Target, large ribosomal subunit protein uL6: MSRIGKQPITVPAKVQITINGSSISVKGPKGELSRELPSEVSVVQEGDILTVSRQDDSRVCRQMHGLSRSLVSNMVEGVSQGFQRKLQLQGVGYRAQVKGKDLVLNVGYSHPVEITPPDGVQFAIEDKGLTIVVTGYNKEVVGNITAKIRAVRPPEPYKGKGIRHENEVVRRKAGKAGKGGKK

Starting design, a helical minibinder of 94 residues: SEEARRARERFLALQNRFNARMQALARRMREAAERGDRREFERAYREGERALREFKRQSEGFAPPHRRKARANINAWRQVMEYLRRKLEEKLRQ

The predicted pose of the binder on its target:
């Protein structure tokens, strides 16, 4: 476990890496990403292996090394395989649809809510409008837009109505007791 | 500042030349390892060690952020060279 941060990153055949000083760019079938790495770390490529290393074993360098390795690994995965997140709608009459590239949500407001995908993100619909599939090559962008969609109508605590992440556990509160509880 | 920008450009050029040299040497090491050629592997490895020491010396004339980058860069190539040596030893066991 302590050696996971030192494990090299395997580069798939269709991914091209460009390293220029502290700048790394990865290009693959799903897109292209670039990032400036902190001065405490370096990345190099030999063959199909990327190696991320740090200047020393200080706490700051270990932290920067781990973060940078994760970032580079996510960049490679994103441009090669892509990232996907799913959201689920709960509620009578709630549904999602895609118009052109835009997501259109009917989730209890008087007007539909329309969301334009950021660059590199695509929306798709499953389960007859009850499941939103978000795909993209930038893990951060996919995560951010997924959180934005959920925030349009987060799950409420009584019936669980709203938009939730796939596999999200929604806590429900008991409502006020019915007639048997009133006296 | 313009002085800081010129220093950054000089360091980047040095670093790019170093990385290009190391990539070529690592390729020689990998190809030698894959065919079990210990003699050629050790030649390329020695050239790599000299290139690492040379880059370290050249980087000492730069400000601390650049020296930190150089140390991380050197460490990355040492890890690559260690990996390739293990690959050679594994091949020679076959």
């Amino acid at each position: 476990m302590s050696r996971i941060g030192k494990q090299p990153i395997t580069v798939p055949a269709k991914v091209q890496i460009t390293i220029n000083g502290s700048s790394i760019s990865v290009k693959g079938p799903k897109g292209e990403l670039s990032r400036e790495l902190p001065s405490e770390v370096s990345v190099v490529q030999e063959g199909d292996i990327l190696t991320v290393s740090r200047q020393d074993d200080s706490r700051v360098c270990r932290q920067m090394h781990g973060l940078s390795r994760s970032l580079v690994s996510n960049m490679v995965e994103g441009v090669s395989q892509g990232f996907q997140r799913k959201l689920q709608l709960q509620g009578v009459g709630y549904r999602a649809q895609v118009k052109g590239k835009d997501l259109v949500l009917n989730v209890g407001y008087s007007h539909p809510v329309e969301i334009t995908p950021p660059d590199g993100v695509q929306f798709a619909i499953e389960d007859k409008g009850l499941t939103i599939v978000v795909t993209g090559y930038n893990k951060e962008v996919v995560g951010n837009i997924t959180a934005k969609i959920r925030a349009v109508r987060p799950p409420e605590p009584y019936k669980g109505k709203g938009i939730r992440h796939e596999n999200e556990v929604v806590r429900r509160k008991a409502g006020k007791a019915g007639k048997g509880g009133k006296k | 500042s313009e002085e800081a920008r010129r220093a950054r450009e000089r360091f980047l050029a040095l670093q790019n030349r170093f990385n290009a040299r190391m990539q070529a040497l690592a390729r020689r090491m990998r190809e030698a390892a894959e065919r079990g050629d210990r003699r050629e592997f050790e030649r390329a490895y020695r050239e790599g060690e000299r290139a690492l020491r040379e880059f370290k010396r050249q980087s000492e004339g730069f400000a601390p952020p650049h020296r930190r980058k150089a140390r991380a860069n050197i460490n990355a190539w040492r890890q690559v060279m260690e990996y390739l040596r293990r690959k050679l030893e594994e091949k020679l066991r076959q």

The site on uL6 is a patch of β-strands and adjoining loops, made up mainly of Asn20 to Ser22 and the stretch from Ser39 to Gln55. The binder's helix 3 lies across target Ser42, Val44, Thr51 and Ser53 and reaches the backbone of Arg54 and Gln55. Helix 1 runs alongside, meeting target Asn20 at one end and Glu46 at the other. All structures and binding effects described here come from computation, not from measurement. Each trial mutates the template, meaning the best design so far, and is judged against it.

Trial 1 is A7E+R27K+L84Y, and the binder is predicted to bind more tightly than the starting template. Leu84, on helix 3, only grazes target Glu46, whereas Tyr84 rests against it and donates a hydrogen bond, a natural pairing of hydroxyl and carboxylate. On helix 1, position 7 makes no lasting contact as either residue, and position 27 stays at the fringe of Glu46. Elsewhere, binder Gln23 gains a hydrogen bond to the target's Gln45 backbone and binder Tyr83 meets Ile49, while binder Gln15 and Val80 ease away from Gly21 and Glu46. Tyr84 is a plausible source of the gain, but it is not tested alone. All three mutations enter the template.

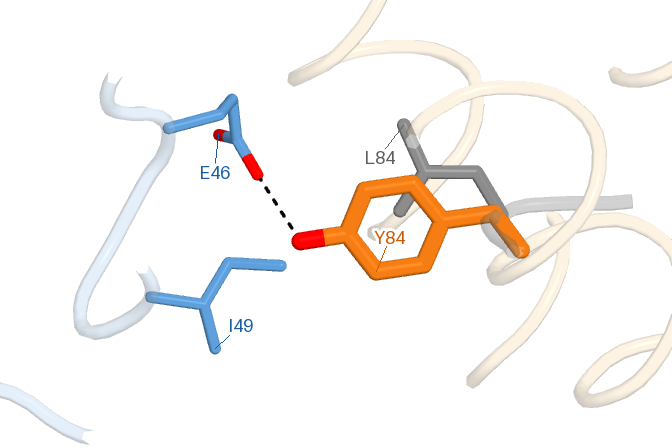
L84Y beside target Glu46 and Ile49, with the old side chain gray, the new one orange and the target's residues blue. Only one of the repeated predictions is pictured each time, with dashes for its possible hydrogen bonds; some don't hold up in repeat predictions, and the text doesn't count them.

In trial 2, the W77F substitution is predicted to reduce affinity sharply. Both rings lie against target Val44 from helix 3. With the smaller one, binder Arg68 and Lys69 lose contacts with target Ser39, although the backbone of binder Ala76 gains a hydrogen bond to Ser53. The broad indole may seat the helix in a way phenylalanine cannot, but the contacts do not fully explain so large a loss. Trp77 stays.

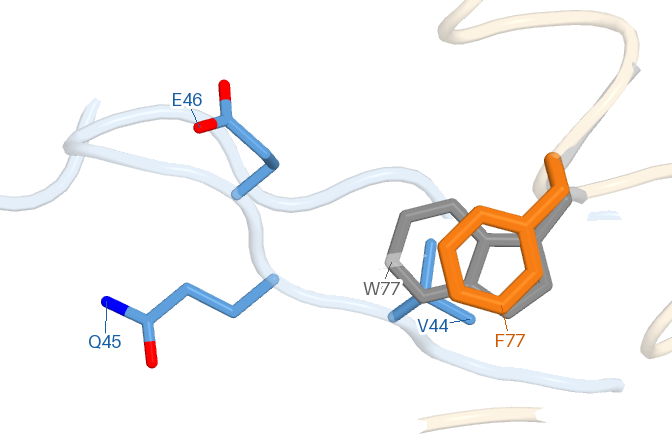
W77F with target Val44, Gln45 and Glu46.

Trial 3 brings Q23N+K69E+Y83F, with which the binder is expected to bind less tightly. It also adopts a different pose. The shorter Asn23 lacks the hydrogen bond that Gln23 makes to the target's Gln45 backbone. Binder Lys69 hydrogen bonds to target Ser22 and, backbone to backbone, to Ser39, while Glu69 instead forms a salt bridge with Arg54. Phe83 leaves target Pro8 and Ile49 for Thr10, Val11 and Asp48. The charge reversal might draw the helix out of place, though the three effects cannot be separated. None is kept.

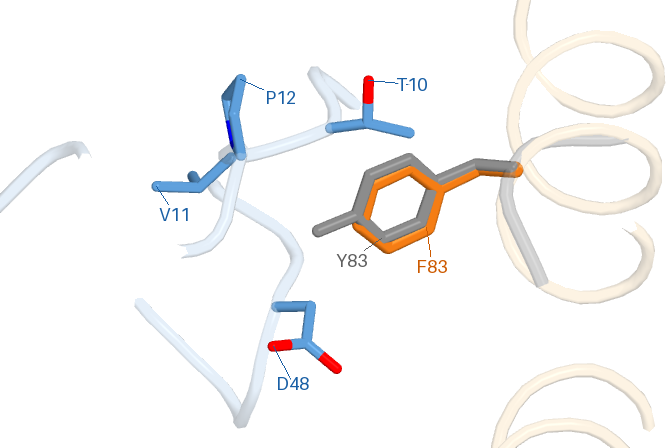
Y83F with target Thr10, Val11, Pro12 and Asp48, the old binder laid onto the new pose.

After L12P+Q15R+A26T in trial 4, the modelled affinity is about level with the template's. All three sit on helix 1. Pro12 gives up the contact of Leu12 with target Asn20, Arg15 only skims Gly21 and Ser42, and Thr26 touches Glu46 more lightly than Ala26 does. Binder Arg68 and Lys69 also lose contacts with Ser39 and Ser22, while the Ala76 backbone gains a hydrogen bond to Ser53. Since even a proline, which usually disturbs a helix, is tolerated here, this part of helix 1 probably contributes little. The template is unchanged.

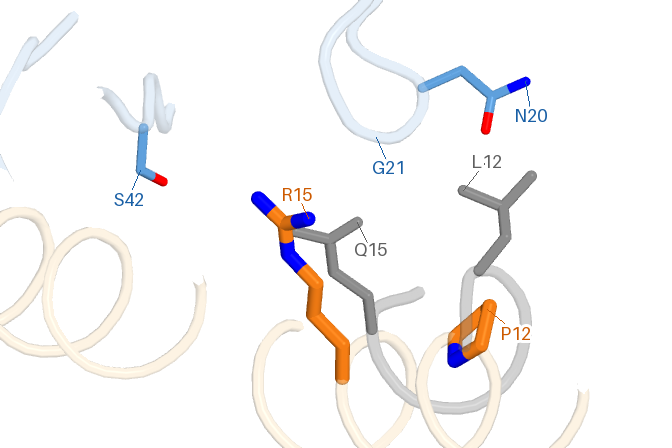
Q15R and L12P with target Asn20, Gly21 and Ser42.

Trial 5 is Q79M, and predicted affinity is retained. Gln79, on helix 3, lies against target Lys6 and Thr51 and hydrogen bonds to Ser53. Methionine drops that bond but spreads over Met1, Lys6, Thr51, Val52 and Ser53. The backbones of binder Ala72 and Ala76 pick up hydrogen bonds to Ser53, and that of Ala76 to Thr51 too, while Arg68 and Lys69 lose contacts with Ser39. The gains and losses appear to cancel, and Gln79 remains.

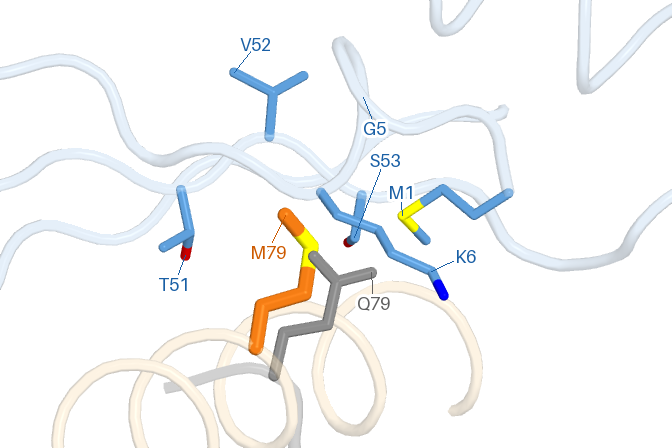
Q79M among target Met1, Gly5, Lys6, Thr51, Val52 and Ser53.

By the model's reckoning, the N75L variant of trial 6 is a much weaker binder than the template. Asn75, on helix 3, hydrogen bonds to the backbone of target Arg54 and Gln55. Leucine is similar in size but can only lean on Gln55, which probably leaves those backbone groups without a polar partner. The shifts elsewhere, away from target Ser39 and Ser22 and toward Ser53, resemble those tolerated in trial 4, so the missing amide is the likelier cause. Asn75 is kept.

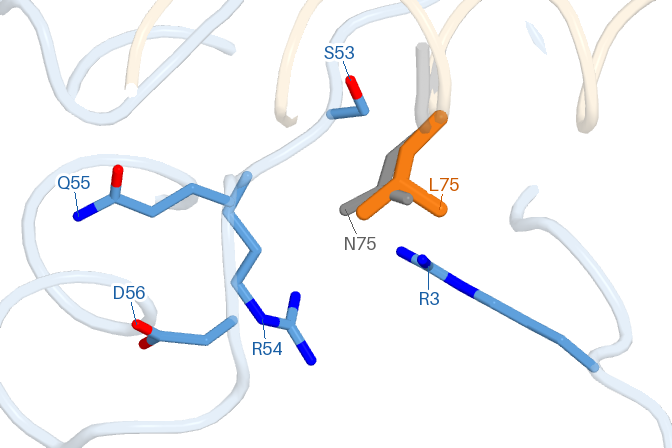
N75L with target Arg3, Ser53, Arg54, Gln55 and Asp56.

Trial 7, A72Y, is predicted to bind far more loosely than the template. Ala72, on helix 3, nestles among target Val41, Ser42, Arg54 and Gln55. With tyrosine there, the model cannot place the binder reliably, so no new contacts can be read. The likely reason is that a space suited to a methyl group has no room for an aromatic ring. Ala72 stays.

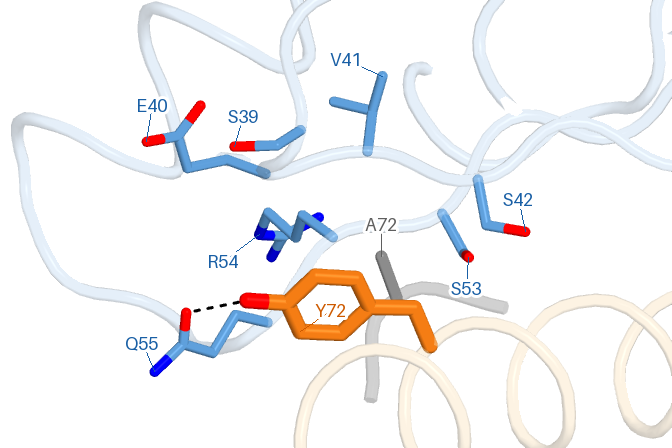
A72Y with target Ser39 to Ser42 and Ser53 to Gln55.

In trial 8, the Y83R substitution enhances predicted affinity. Tyr83, toward the far end of helix 3, lies against target Pro8 and Ile49. Arginine keeps the Pro8 contact, gives up Ile49 and adds a hydrogen bond to Thr51. Its long stem can still cover the proline while its guanidinium reaches the threonine, which seems to suit this partly polar surface better than a ring does. The mutation is made alone, so the gain belongs to it, and Arg83 joins the template.

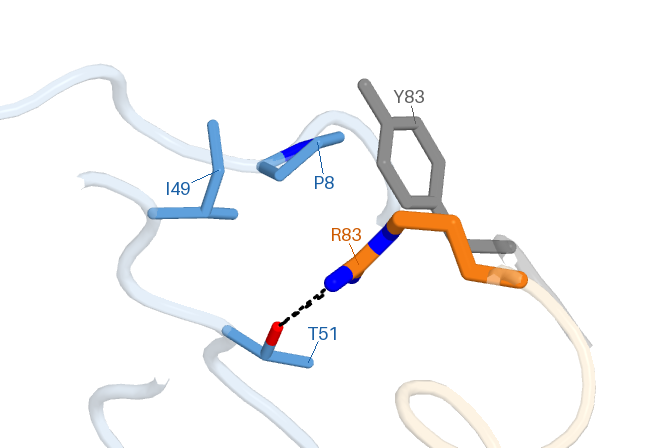
Y83R with target Pro8, Ile49 and Thr51.

With A76E in trial 9, the binder is expected to bind much less tightly. Ala76 sits in the middle of helix 3's binding face, against target Val44, and the glutamate variant has no dependable pose. A larger, charged side chain would probably crowd the strands and be shut away from water with nothing to balance its charge. The mutation is dropped.

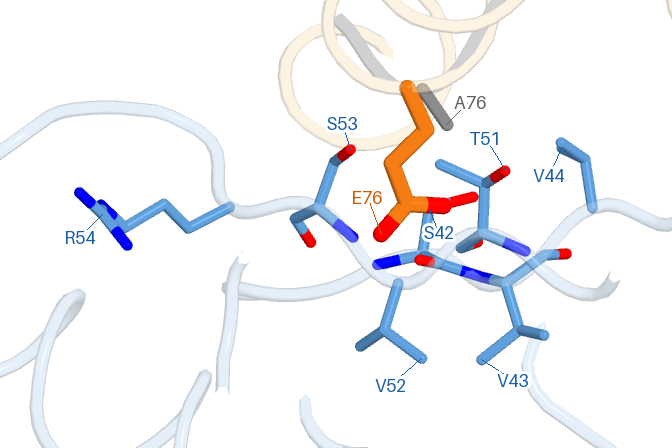
A76E with target Ser42 to Val44 and Thr51 to Arg54, the variant laid onto the earlier design's pose.

After A76D in trial 10, the binder shows a large computed loss in affinity. The alanine's contact with target Val44 again gives way to an uncertain placement. Shortening the acid does not help: aspartate is still bulkier than alanine, still charged, and less comfortable in a helix. Size and charge cannot be told apart from these two variants, and Ala76 remains.

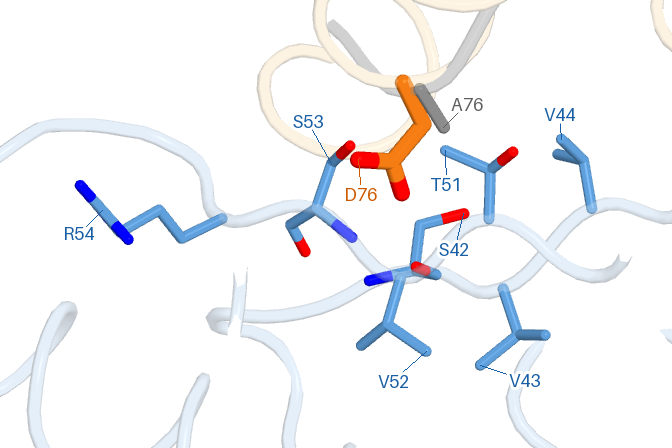
A76D with target Ser42 to Val44 and Thr51 to Arg54, the variant laid onto the earlier design's pose.

Trial 11 returns to Q79M, now alongside Arg83, and predicted affinity holds at the template's level. Gln79 touches target Thr51 and hydrogen bonds to Ser53, while Met79 lies across Lys6, Thr51 and Ser53. The backbone of binder Ala72 gains a hydrogen bond to Ser53, and binder Val80 meets Thr51. As in trial 5, wider nonpolar contact seems a fair exchange for the amide's bond. The template keeps Gln79.

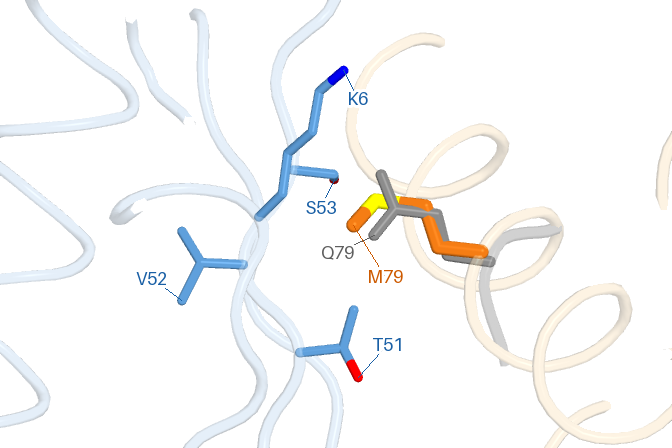
Q79M with target Lys6, Thr51, Val52 and Ser53.

The model rates the Y84H variant of trial 12 about as good a binder as the template. Histidine preserves the hydrogen bond to target Glu46 but loses the close packing that tyrosine adds. This suggests that a donor for the carboxylate matters more here than the size of the ring. Tyr84 stays.

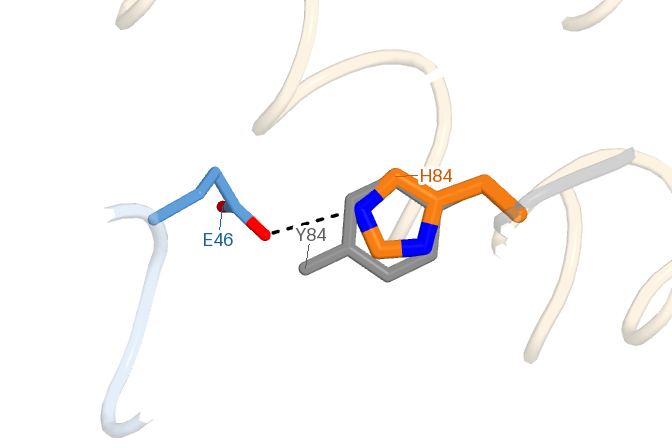
Y84H beside target Glu46.

Trial 13, Q23K, is predicted to be on par with the template. Gln23 reaches from helix 1 to hydrogen bond with the backbone of target Gln45. Lysine merely brushes Gln45 and Glu46, forming no salt bridge despite its charge. The glutamine's bond therefore looks dispensable, but lysine offers no advantage and is not adopted.

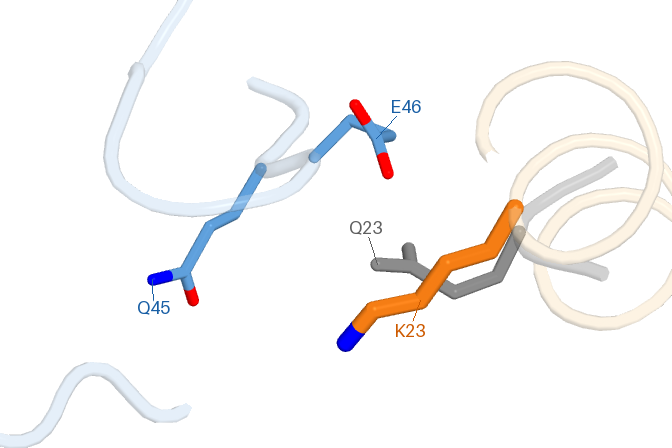
Q23K with target Gln45 and Glu46.

In trial 14, the N19R+A26H+R83S substitutions greatly reduce predicted affinity. In the template, binder Asn19 is at the edge of target Val44, Ala26 sits against Glu46, and Arg83 engages Pro8 and Thr51. The variant yields no trustworthy pose. Two larger residues on helix 1 could crowd the target, and serine is probably too short to do the arginine's job, but no single mutation can be blamed. All three are discarded.

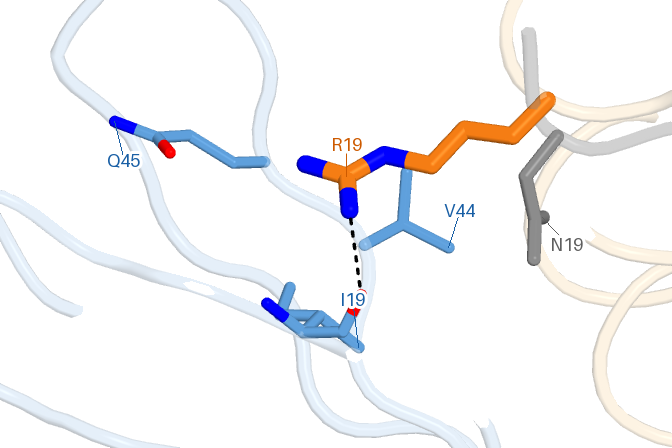
N19R with target Ile19, Val44 and Gln45.

With N73D+A76F+R83L in trial 15, the binder is expected to bind far less tightly. Its position on the target becomes uncertain. The mutations put a charge at binder position 73, which lightly touches target Ser42 and Val44, replace the methyl facing Val44 with a ring, and remove the side chain that hydrogen bonds to Thr51. Crowding at position 76 would agree with trials 9 and 10, although phenylalanine is not tested alone. The template stands.

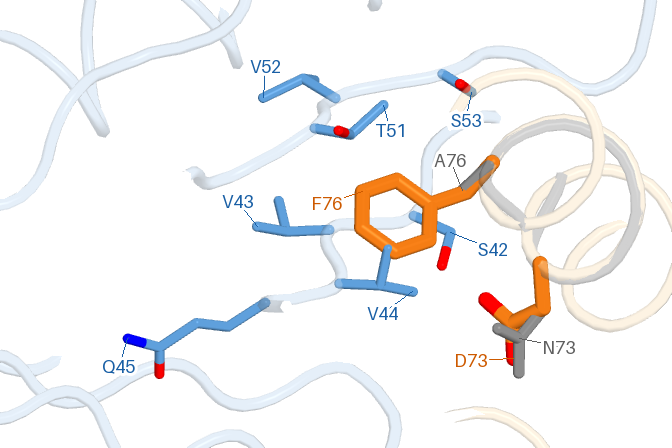
A76F and N73D with target Ser42 to Gln45 and Thr51 to Ser53, the variant laid onto the earlier design's pose.

After N16Q in trial 16, the binder shows computed parity with the template. Binder Asn16 hydrogen bonds to target Asn20, whereas the longer glutamine finds no stable partner, and binder Leu12 comes away from Asn20 as well. Together with trial 4, this implies that the Asn20 edge of the site adds little. Asn16 is kept.

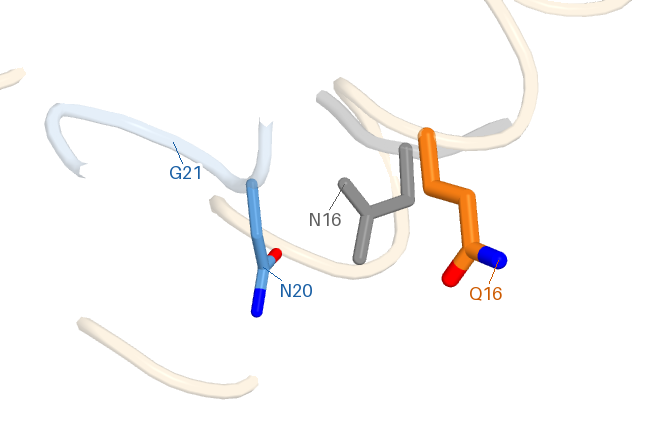
N16Q with target Asn20 and Gly21.

Trial 17 is R30M+A76D+Q79R, and predicted affinity is greatly diminished. No reliable pose emerges. Methionine cannot form the salt bridge that binder Arg30 makes with target Glu46, Asp76 replaces the alanine against Val44, and Arg79 replaces the glutamine that meets Thr51 and Ser53. A76D alone causes a large loss in trial 10, so the result says little about the other two mutations. None is carried forward.

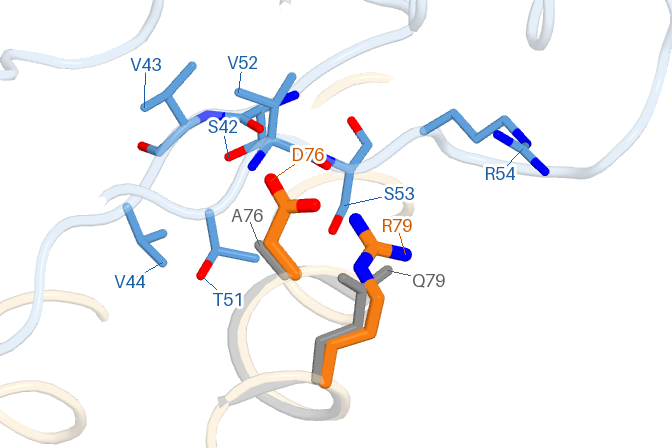
A76D and Q79R with target Ser42 to Val44 and Thr51 to Arg54, the variant laid onto the earlier design's pose.

The best design is the one from trial 8, carrying A7E+R27K+Y83R+L84Y. It is predicted to bind far better than the starting design, and its interface is modelled with confidence.

Final design: SEEARRERERFLALQNRFNARMQALAKRMREAAERGDRREFERAYREGERALREFKRQSEGFAPPHRRKARANINAWRQVMERYRRKLEEKLRQ

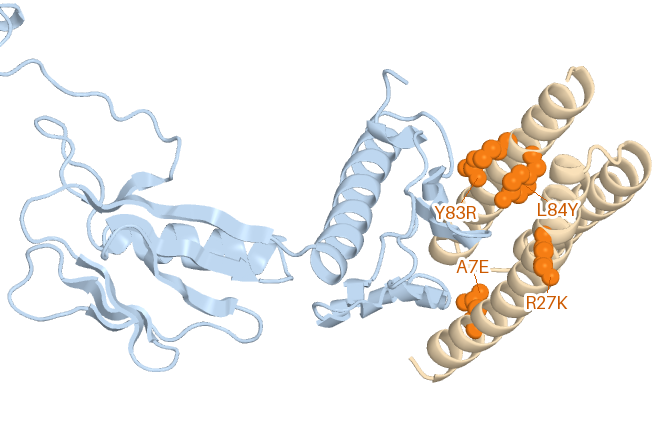
The whole final complex, with the target pale blue, the binder pale orange and the side chains that differ from the start as orange spheres.

Against this face of uL6, the predictions favor a binder whose helix 3 lies close to the strands and carries the interface. They favor alanine at binder positions 72 and 76, facing target Val41, Ser42 and Val44, along with asparagine at 75 to hydrogen bond with the backbone of Arg54 and Gln55, and tryptophan at 77 over Val44. Further along the helix, they prefer arginine to tyrosine at 83, where it spans target Pro8 and Thr51. Position 84 does equally well with tyrosine or histidine as a donor to target Glu46, and position 79 with glutamine or methionine.

Helix 1 appears more forgiving at positions 12, 15, 16 and 23. The salt bridge from its Arg30 to target Glu46 is present in both the starting and final designs, but is never tested alone. The changes the predictions most clearly disfavor are a bulky ring at 72, an acid at 76, a nonpolar replacement for the amide at 75 and a smaller ring at 77.